Q: The target is a bacterial integral membrane protein, or possibly one domain of it. Its sequence: MNWLHLAAYFFGGIFLANVVPHFVSGMMGQPFQTPFAKPPGHGLSSSTVNVIWGFFNAVVGYLLVVRVGNFDLRSTRDVVALAAGALLISLRLAKHFGQFHGGNAPERS

The starting binder is a nanobody, numbered sequentially along its chain: QVQLVESGGGLVQAEGSLRLSCLVSGDLFRYYAKGWYRQAPGKQREFVARINYDDTTAYADSVRGRFTISKDNSKKTLYLQMGSLQPEDTAVYYCRLLSDNNYWGQGTQVTVSS

Here is the predicted structure of the unmutated complex.
Amino acid sequence: MNWLHLAAYFFGGIFLANVVPHFVSGMMGQPFQTPFAKPPGHGLSSSTVNVIWGFFNAVVGYLLVVRVGNFDLRSTRDVVALAAGALLISLRLAKHFGQFHGGNAPERS
Amino acid sequence: QVQLVESGGGLVQAEGSLRLSCLVSGDLFRYYAKGWYRQAPGKQREFVARINYDDTTAYADSVRGRFTISKDNSKKTLYLQMGSLQPEDTAVYYCRLLSDNNYWGQGTQVTVSS
């Protein structure tokens, strides 16, 4: 087992999962929080900035998974490493963004 | 350090109105979802209303149509306009910032007499 490749898949999963909120919000024409907004991670960036940021994360994820690593979709070990990174960041993003969008405090309708 | 100070509570007759205010110190007010909760004697604290960063709102079913939440970012103040008050609305009302640190106010008493 190559530890460099497992690390690449884990962090690749992180970057690939981080594509989703920025790319989707941006494509839907909605501003969304980014690390470069003021304050970082709290303020909003435009829909276009979010699309570009999402695309940047996709490129980094591709480089880690395919160029640094040699990802094999049929390898359970490779898939688990990628999924672990993706799940970790997804849970942290859900908690972080829930502070702004109400997701951390379930509502009654 | 963040502090939340509620005001505007008091004694009011049934069908009356009150406006609660919550002044928030510090820079956290603008960005976080924020809301009101209440706790009646012998009961658990319950959700009343929330306003999100984008001004979307949510209300508990028991107050929908009677209460209105709003905010003023420049004054760092959260409001709850309470109308058509009933004795069952009697409780201590708390404001809250919905950050990871769960900031709460000290509470303001609202008493609705029949």
């Amino acid at each position: 087992m190559n530890w460099l490749h497992l690390a690449a898949y884990f962090f690749g999963g992180i970057f690939l999962a981080n594509v989703v909120p920025h790319f989707v919000s941006g494509m839907m024409g909605q501003p969304f929080q980014t690390p470069f907004a003021k304050p970082p991670g709290h303020g909003l960036s435009s829909s276009t900035v979010n699309v570009i940021w999402g695309f940047f994360n996709a490129v980094v994820g591709y480089l880690l998974v395919v160029r640094v690593g040699n990802f094999d979709l049929r390898s359970t070990r490779d898939v688990v490493a990628l999924a672990a990174g993706a799940l970790l960041i997804s849970l942290r993003l859900a908690k972080h963004f829930g502070q702004f969008h109400g997701g951390n405090a379930p509502e009654r309708s | 350090q963040v502090q939340l100070v509620e005001s505007g509570g008091g004694l009011v007759q049934a069908e009356g109105s009150l406006r609660l205010s919550c002044l928030v110190s510090g820079d956290l007010f603008r960005y976080y979802a924020k809301g009101w909760y209440r706790q009646a004697p012998g009961k658990q604290r319950e959700f009343v209303a929330r306003i999100n960063y984008d001004d979307t709102t949510a209300y508990a079913d028991s107050v929908r149509g009677r209460f209105t939440i709003s905010k003023d970012n420049s004054k760092k103040t959260l409001y709850l306009q309470m109308g058509s008050l009933q004795p069952e609305d009697t409780a201590v009302y708390y404001c809250r910032l919905l950050s990871d640190n769960n900031y709460w106010g000290q509470g303001t008493q609202v008493t609705v007499s029949s």

Where is the site?

A: It spans the target's loop around P39 to L44, a helical stretch from K95 to H101, and the following loop out to S109. All structures and effects here come from a prediction model, with no binding measured. Each round mutates the incumbent, the best binder so far.

Q: Binder A33 in CDR1 makes a backbone hydrogen bond with target Q99, and Y59 in CDR2 grazes target R108 and S109. What do A33F and Y59F do to the strength of the complex?

A: They are predicted to weaken it. No reliable placement emerges. A ring may not fit where the backbones meet, though Y59F could contribute.

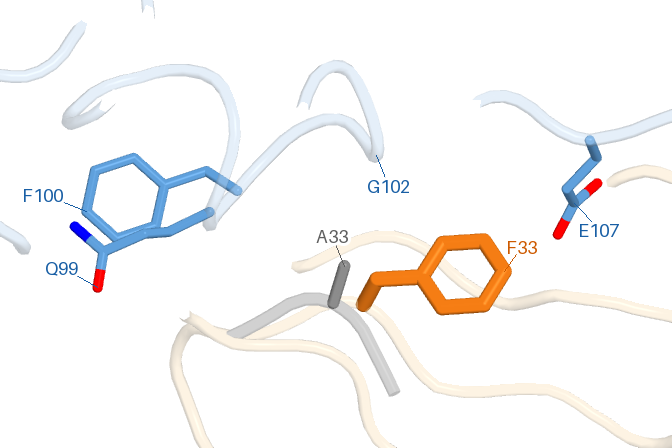
A33F near target Q99, F100 and G102, with the old side chain gray, the new one orange and target residues blue. Throughout, dashed lines are the polar contacts of just the one model drawn; some don't hold up in repeat predictions, and the text doesn't count them.

Q: Binder Y31 rests on target P39, H42 and G43, and N52 in CDR2 on target H101. True or false: with Y31W and N52L, the binder no longer binds as well as the incumbent.

A: False; it is predicted to bind better, and becomes the incumbent. W31 also reaches target F100, while L52 stays on H101. More nonpolar contact probably outweighs the hydrogen bonds lost from binder R50 and Y53 to the target backbone.

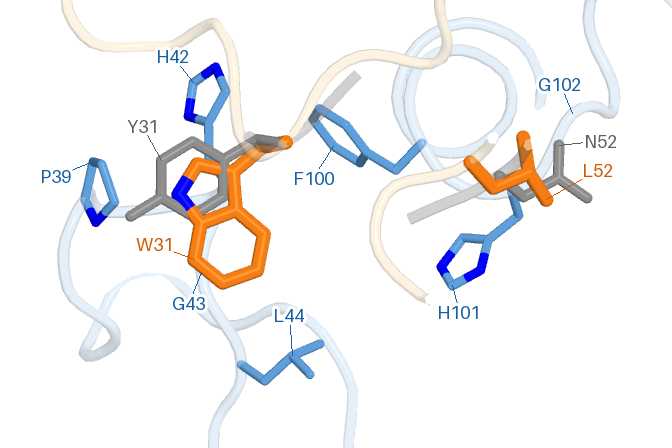
Y31W and N52L with target P39, H42, F100 and H101.

Q: In CDR3, binder S99 brushes target Q99, while D100 touches target K95 and Q99, with a backbone hydrogen bond to the latter. How does binding shift, if at all, with S99Y and D100R?

A: Predicted binding hardly shifts, so the incumbent stays. Y99 remains peripheral. R100 loses the side-chain contacts but keeps the backbone bond, which may explain why a charge reversal is tolerated.

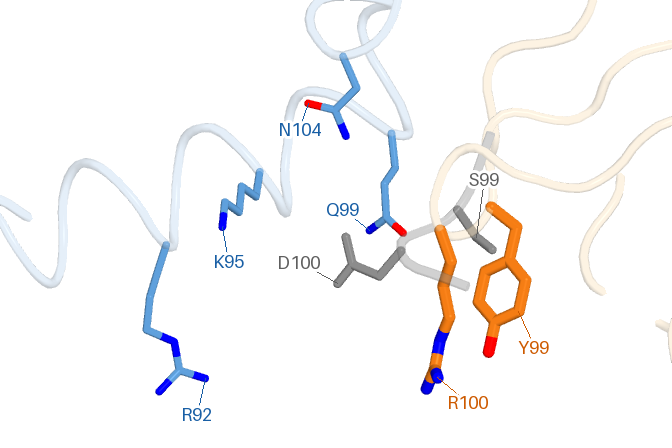
D100R and S99Y with target K95 and Q99.

Q: Binder W31 covers target P39, H42, G43 and F100, and D100 lies by target K95 and Q99. Do W31Q and D100K enhance binding?

A: No, they greatly reduce predicted binding, leaving the placement uncertain. Since a positive charge at 100 was tolerated before, losing the broad tryptophan ring is the likelier cause.

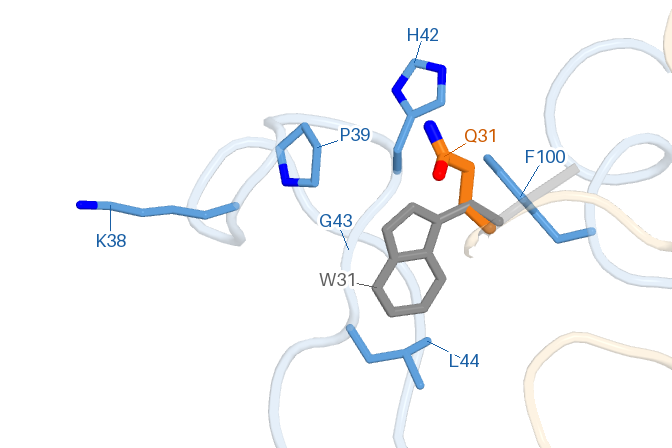
W31Q with target P39, H42, G43 and F100.

Q: Binder L52 leans on target H101, and A58 in CDR2 just reaches target E107. Pick the word for binding with L52H and A58N: stronger or weaker?

A: Weaker, by prediction, with no dependable pose. Both mutations add polar groups, which may be costly to bury, but their effects cannot be separated.

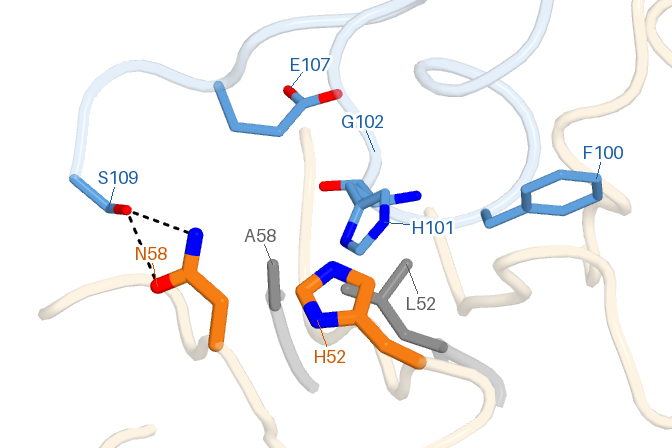
L52H and A58N with target H101 and E107.

Q: Binder W31 spans the target's P39 loop and F100, while S99 skims target Q99. Do W31S and S99Y strengthen or weaken the complex?

A: They weaken it sharply in the model, which cannot place the binder with confidence. S99Y appeared earlier in a neutral pair, so suspicion falls on serine being too small to cover tryptophan's patch.

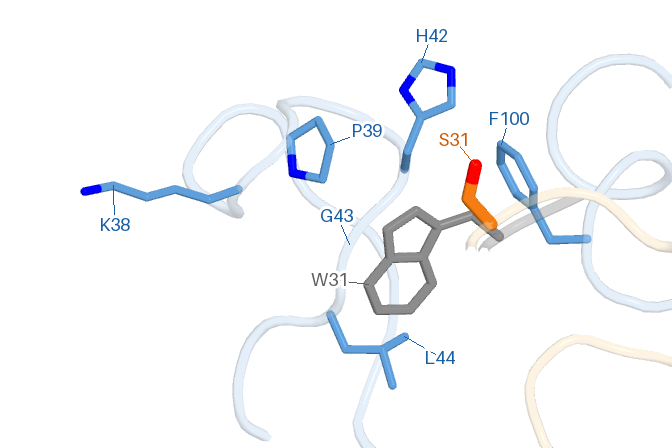
W31S, laid onto the earlier design's pose, with target P39, H42 and F100.

Q: Binder L98 in CDR3 touches target A105, and S99 sits at the edge of target Q99. What do L98W and S99P do to the complex?

A: They are expected to weaken it, and its geometry becomes uncertain. Tryptophan may crowd the target loop, or proline may bend CDR3 unfavorably.

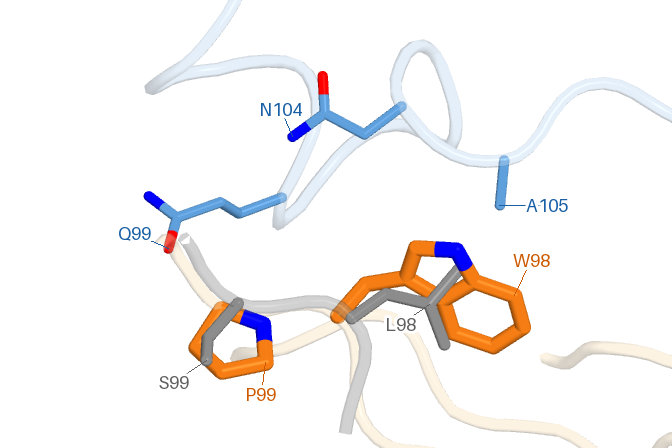
L98W and S99P with target Q99, N104 and A105.

Q: Binder L52 meets target H101, and D100 meets target K95 and Q99. True or false: with L52K and D100Y, the binder falls behind the incumbent.

A: True, it is predicted to bind less well. Both new residues keep the same partners, so the contacts don't explain the drop. Burying lysine's charge against H101 is one possible cost.

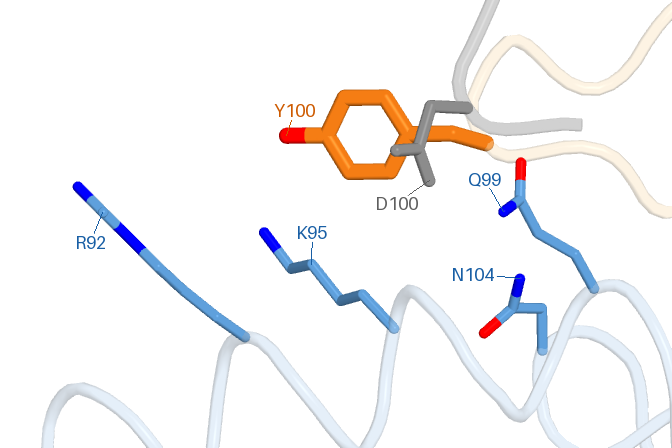
D100Y with target K95 and Q99.

Q: Binder Y32 hydrogen-bonds to target H42 and lies against Q99 and F100, while L52 contacts target H101. How does binding shift with Y32R and L52F?

A: It shifts downward in the prediction, without a trustworthy pose. Arginine may replace the tyrosine ring poorly, or phenylalanine may be too bulky beside H101.

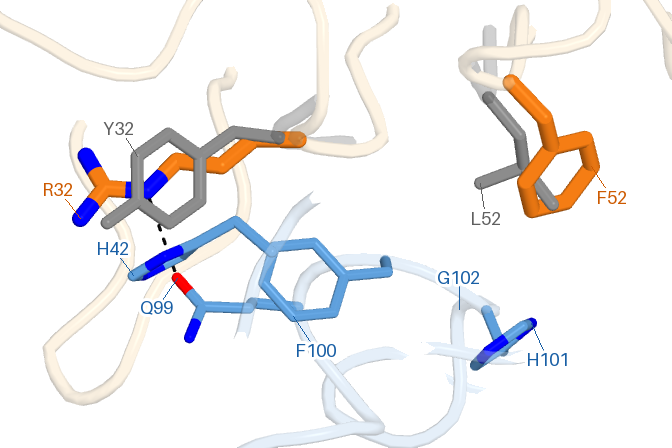
Y32R and L52F with target H42, F100 and H101.

Q: Binder L28 in CDR1 touches target H42, and A33 pairs its backbone with target Q99. Do L28W and A33S enhance binding?

A: No, predicted binding falls. Yet W28 adds target P39, and S33 adds hydrogen bonds to the backbone of target Q99, F100 and G102. The contacts don't account for this result; having more of them is no guarantee of a gain.

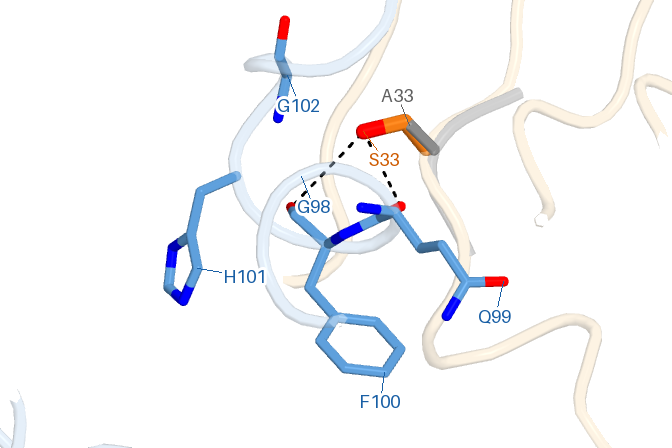
A33S with target Q99, F100 and G102.

Q: Binder L28 rests on target H42, and S99 only grazes target Q99. With L28I and S99A, is binding stronger or weaker?

A: Neither; it is computed to be about equal, and the incumbent stays. I28 has no lasting contact and A99 remains marginal, suggesting that neither original side chain is essential.

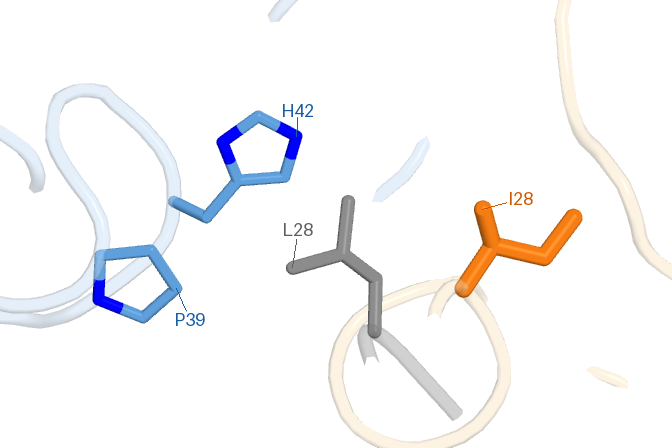
L28I with target P39 and H42.

Q: Binder Y32 touches target H42, Q99 and F100, next to the backbone bond from A33 to target Q99. Do Y32M and A33V strengthen or weaken the complex?

A: They weaken it, according to the model, and no clear pose remains. Methionine lacks tyrosine's ring and hydroxyl, and branched valine may crowd the backbone pairing.

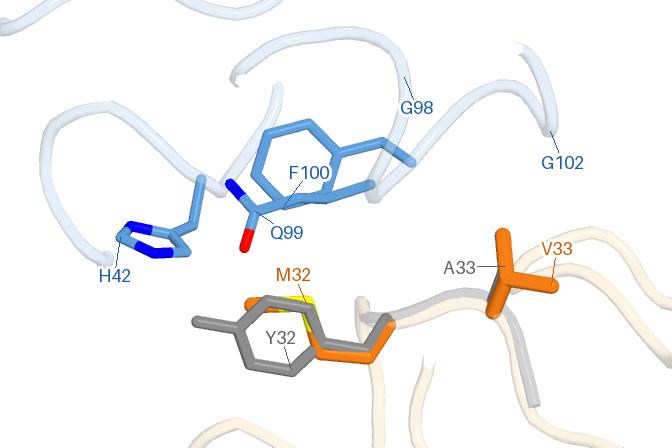
Y32M and A33V with target H42, Q99 and F100.

Q: Binder Y53 in CDR2 lies on target L44, F100 and H101, and Y32 on target H42, Q99 and F100. What do Y32L and Y53Q do to the complex?

A: They are predicted to weaken it severely, with the binder's position unresolved. Removing both rings probably strips much of the packing around F100.

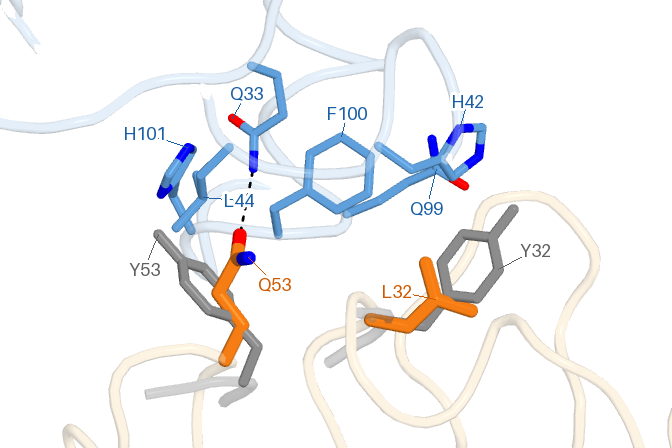
Y53Q and Y32L with target H42, L44, F100 and H101.

Q: Binder R30 in CDR1 has no regular partner, and Y53 sits against target L44, F100 and H101. True or false: with R30E and Y53F, the binder no longer matches the incumbent.

A: False; predicted binding improves, making this the incumbent. F53 keeps the same neighbors and E30 still makes no steady contact, so the contacts leave the gain unexplained. Dropping a hydroxyl may suit this largely nonpolar patch, or the negative charge may help from a distance.

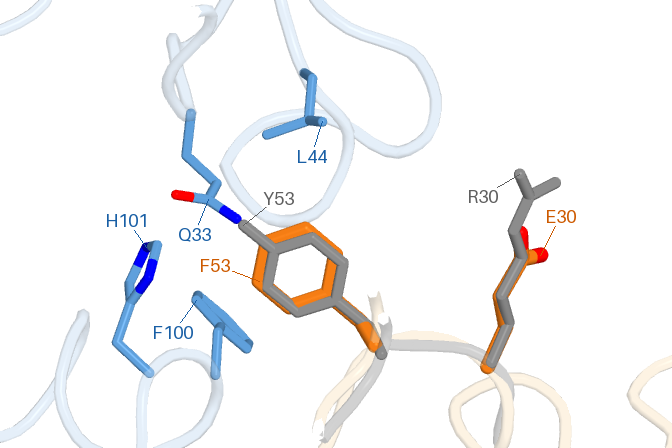
Y53F and R30E with target L44, F100 and H101.

Q: Binder Y32 now touches target Q99 and F100, and L98 touches target A105. How does binding shift with Y32H and L98Y?

A: Downward, as modelled. H32 also reaches target H42, and both Y98 and the binder's framework Y37 hydrogen-bond to target E107, while binder D100 loses packing on target Q99. Perhaps the smaller, more polar histidine covers F100 less well, but the contacts give no clear cause.

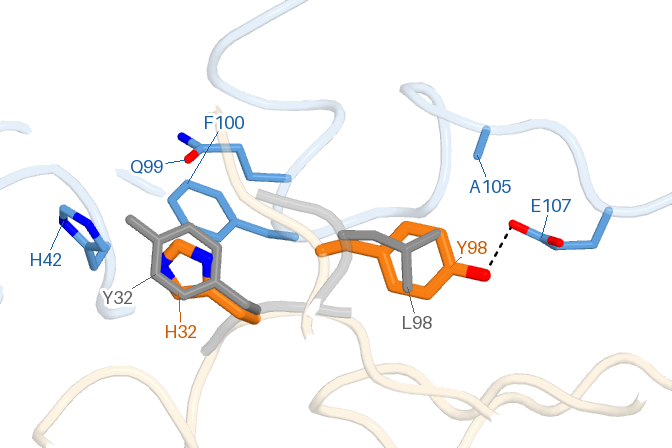
Y32H and L98Y with target H42, F100, A105 and E107.

Q: Binder A58 scarcely reaches target E107, and S99 scarcely reaches target Q99. Do A58M and S99Q enhance binding?

A: Yes, they enhance predicted binding, and this becomes the incumbent. M58 extends along target E107, R108 and S109, while the new glutamine stays marginal. Binder Y32 and Y37 gain hydrogen bonds to target H42 and E107 respectively, though D100 loses packing on target Q99. Methionine's long, flexible side chain is the likelier contributor, but it is not tested alone.

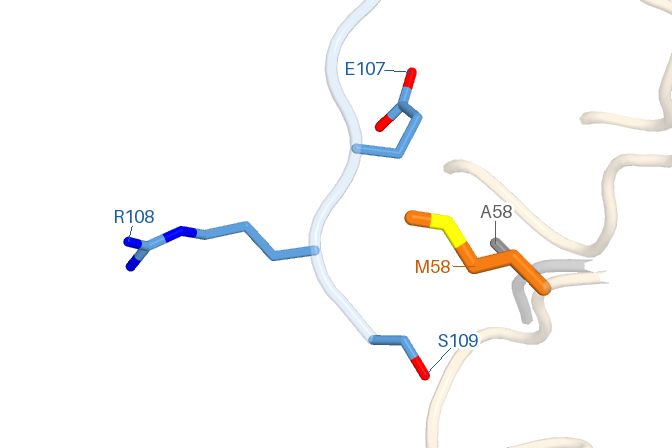
A58M with target E107, R108 and S109.

Q: Binder L28 now contacts target P39 and H42, and A33 keeps its backbone bond to target Q99. With L28Q and A33W, is binding stronger or weaker?

A: Much weaker in the prediction, with no convincing pose. Position 28 lost its contact earlier at no evident cost, so tryptophan crowding the close backbone approach at 33 is the more plausible cause.

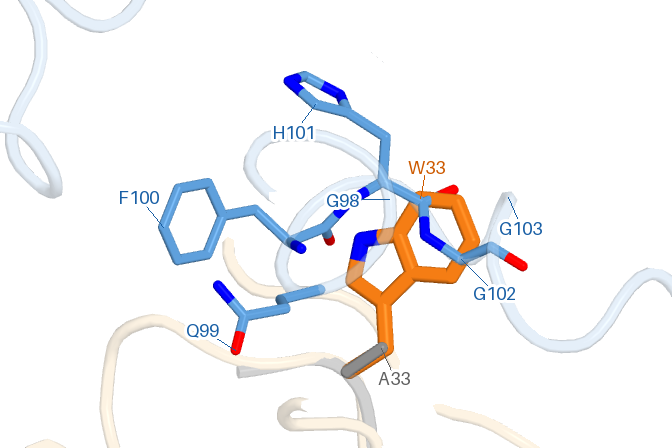
A33W, laid onto the earlier design's pose, with target Q99, F100 and G102.

Q: Which design comes out best?

A: The one carrying R30E, Y31W, N52L, Y53F, A58M and S99Q. It is predicted to bind far better than the start, although its modelled interface is only moderately confident. Its sequence: QVQLVESGGGLVQAEGSLRLSCLVSGDLFEWYAKGWYRQAPGKQREFVARILFDDTTMYADSVRGRFTISKDNSKKTLYLQMGSLQPEDTAVYYCRLLQDNNYWGQGTQVTVSS

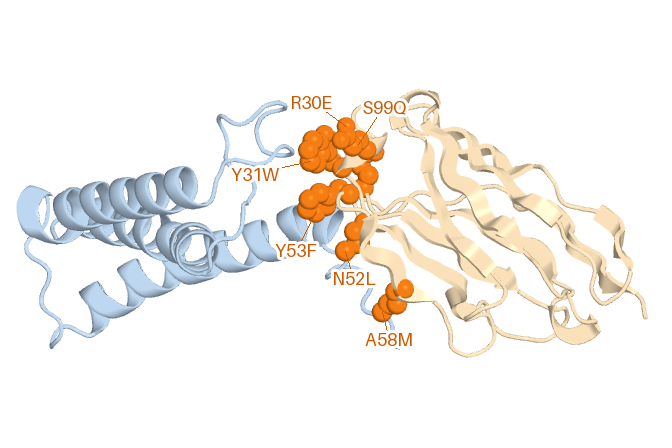
The final complex, with the target pale blue, the binder pale orange and side chains that differ from the start as orange spheres.

Q: What does this target want from a binder?

A: The predictions favor aromatic side chains around target F100: binder W31 reaching across to the P39 loop, Y32 bonding to H42, and F53 against L44 and H101. They favor leucine at binder 52 beside target H101, and alanine at 33, where the backbone pairs with target Q99.

Along the target's G102 to S109 loop, they favor methionine at binder 58 and leucine at 98, supported by hydrogen bonds from binder Y37, R50 and R64. Binder positions 28, 99 and 100 seem more forgiving.

They disfavor small or polar replacements for W31, any tested replacement for Y32 or A33, and histidine, lysine or phenylalanine at 52. Because every mutation comes paired with another, these preferences for single positions remain inferences.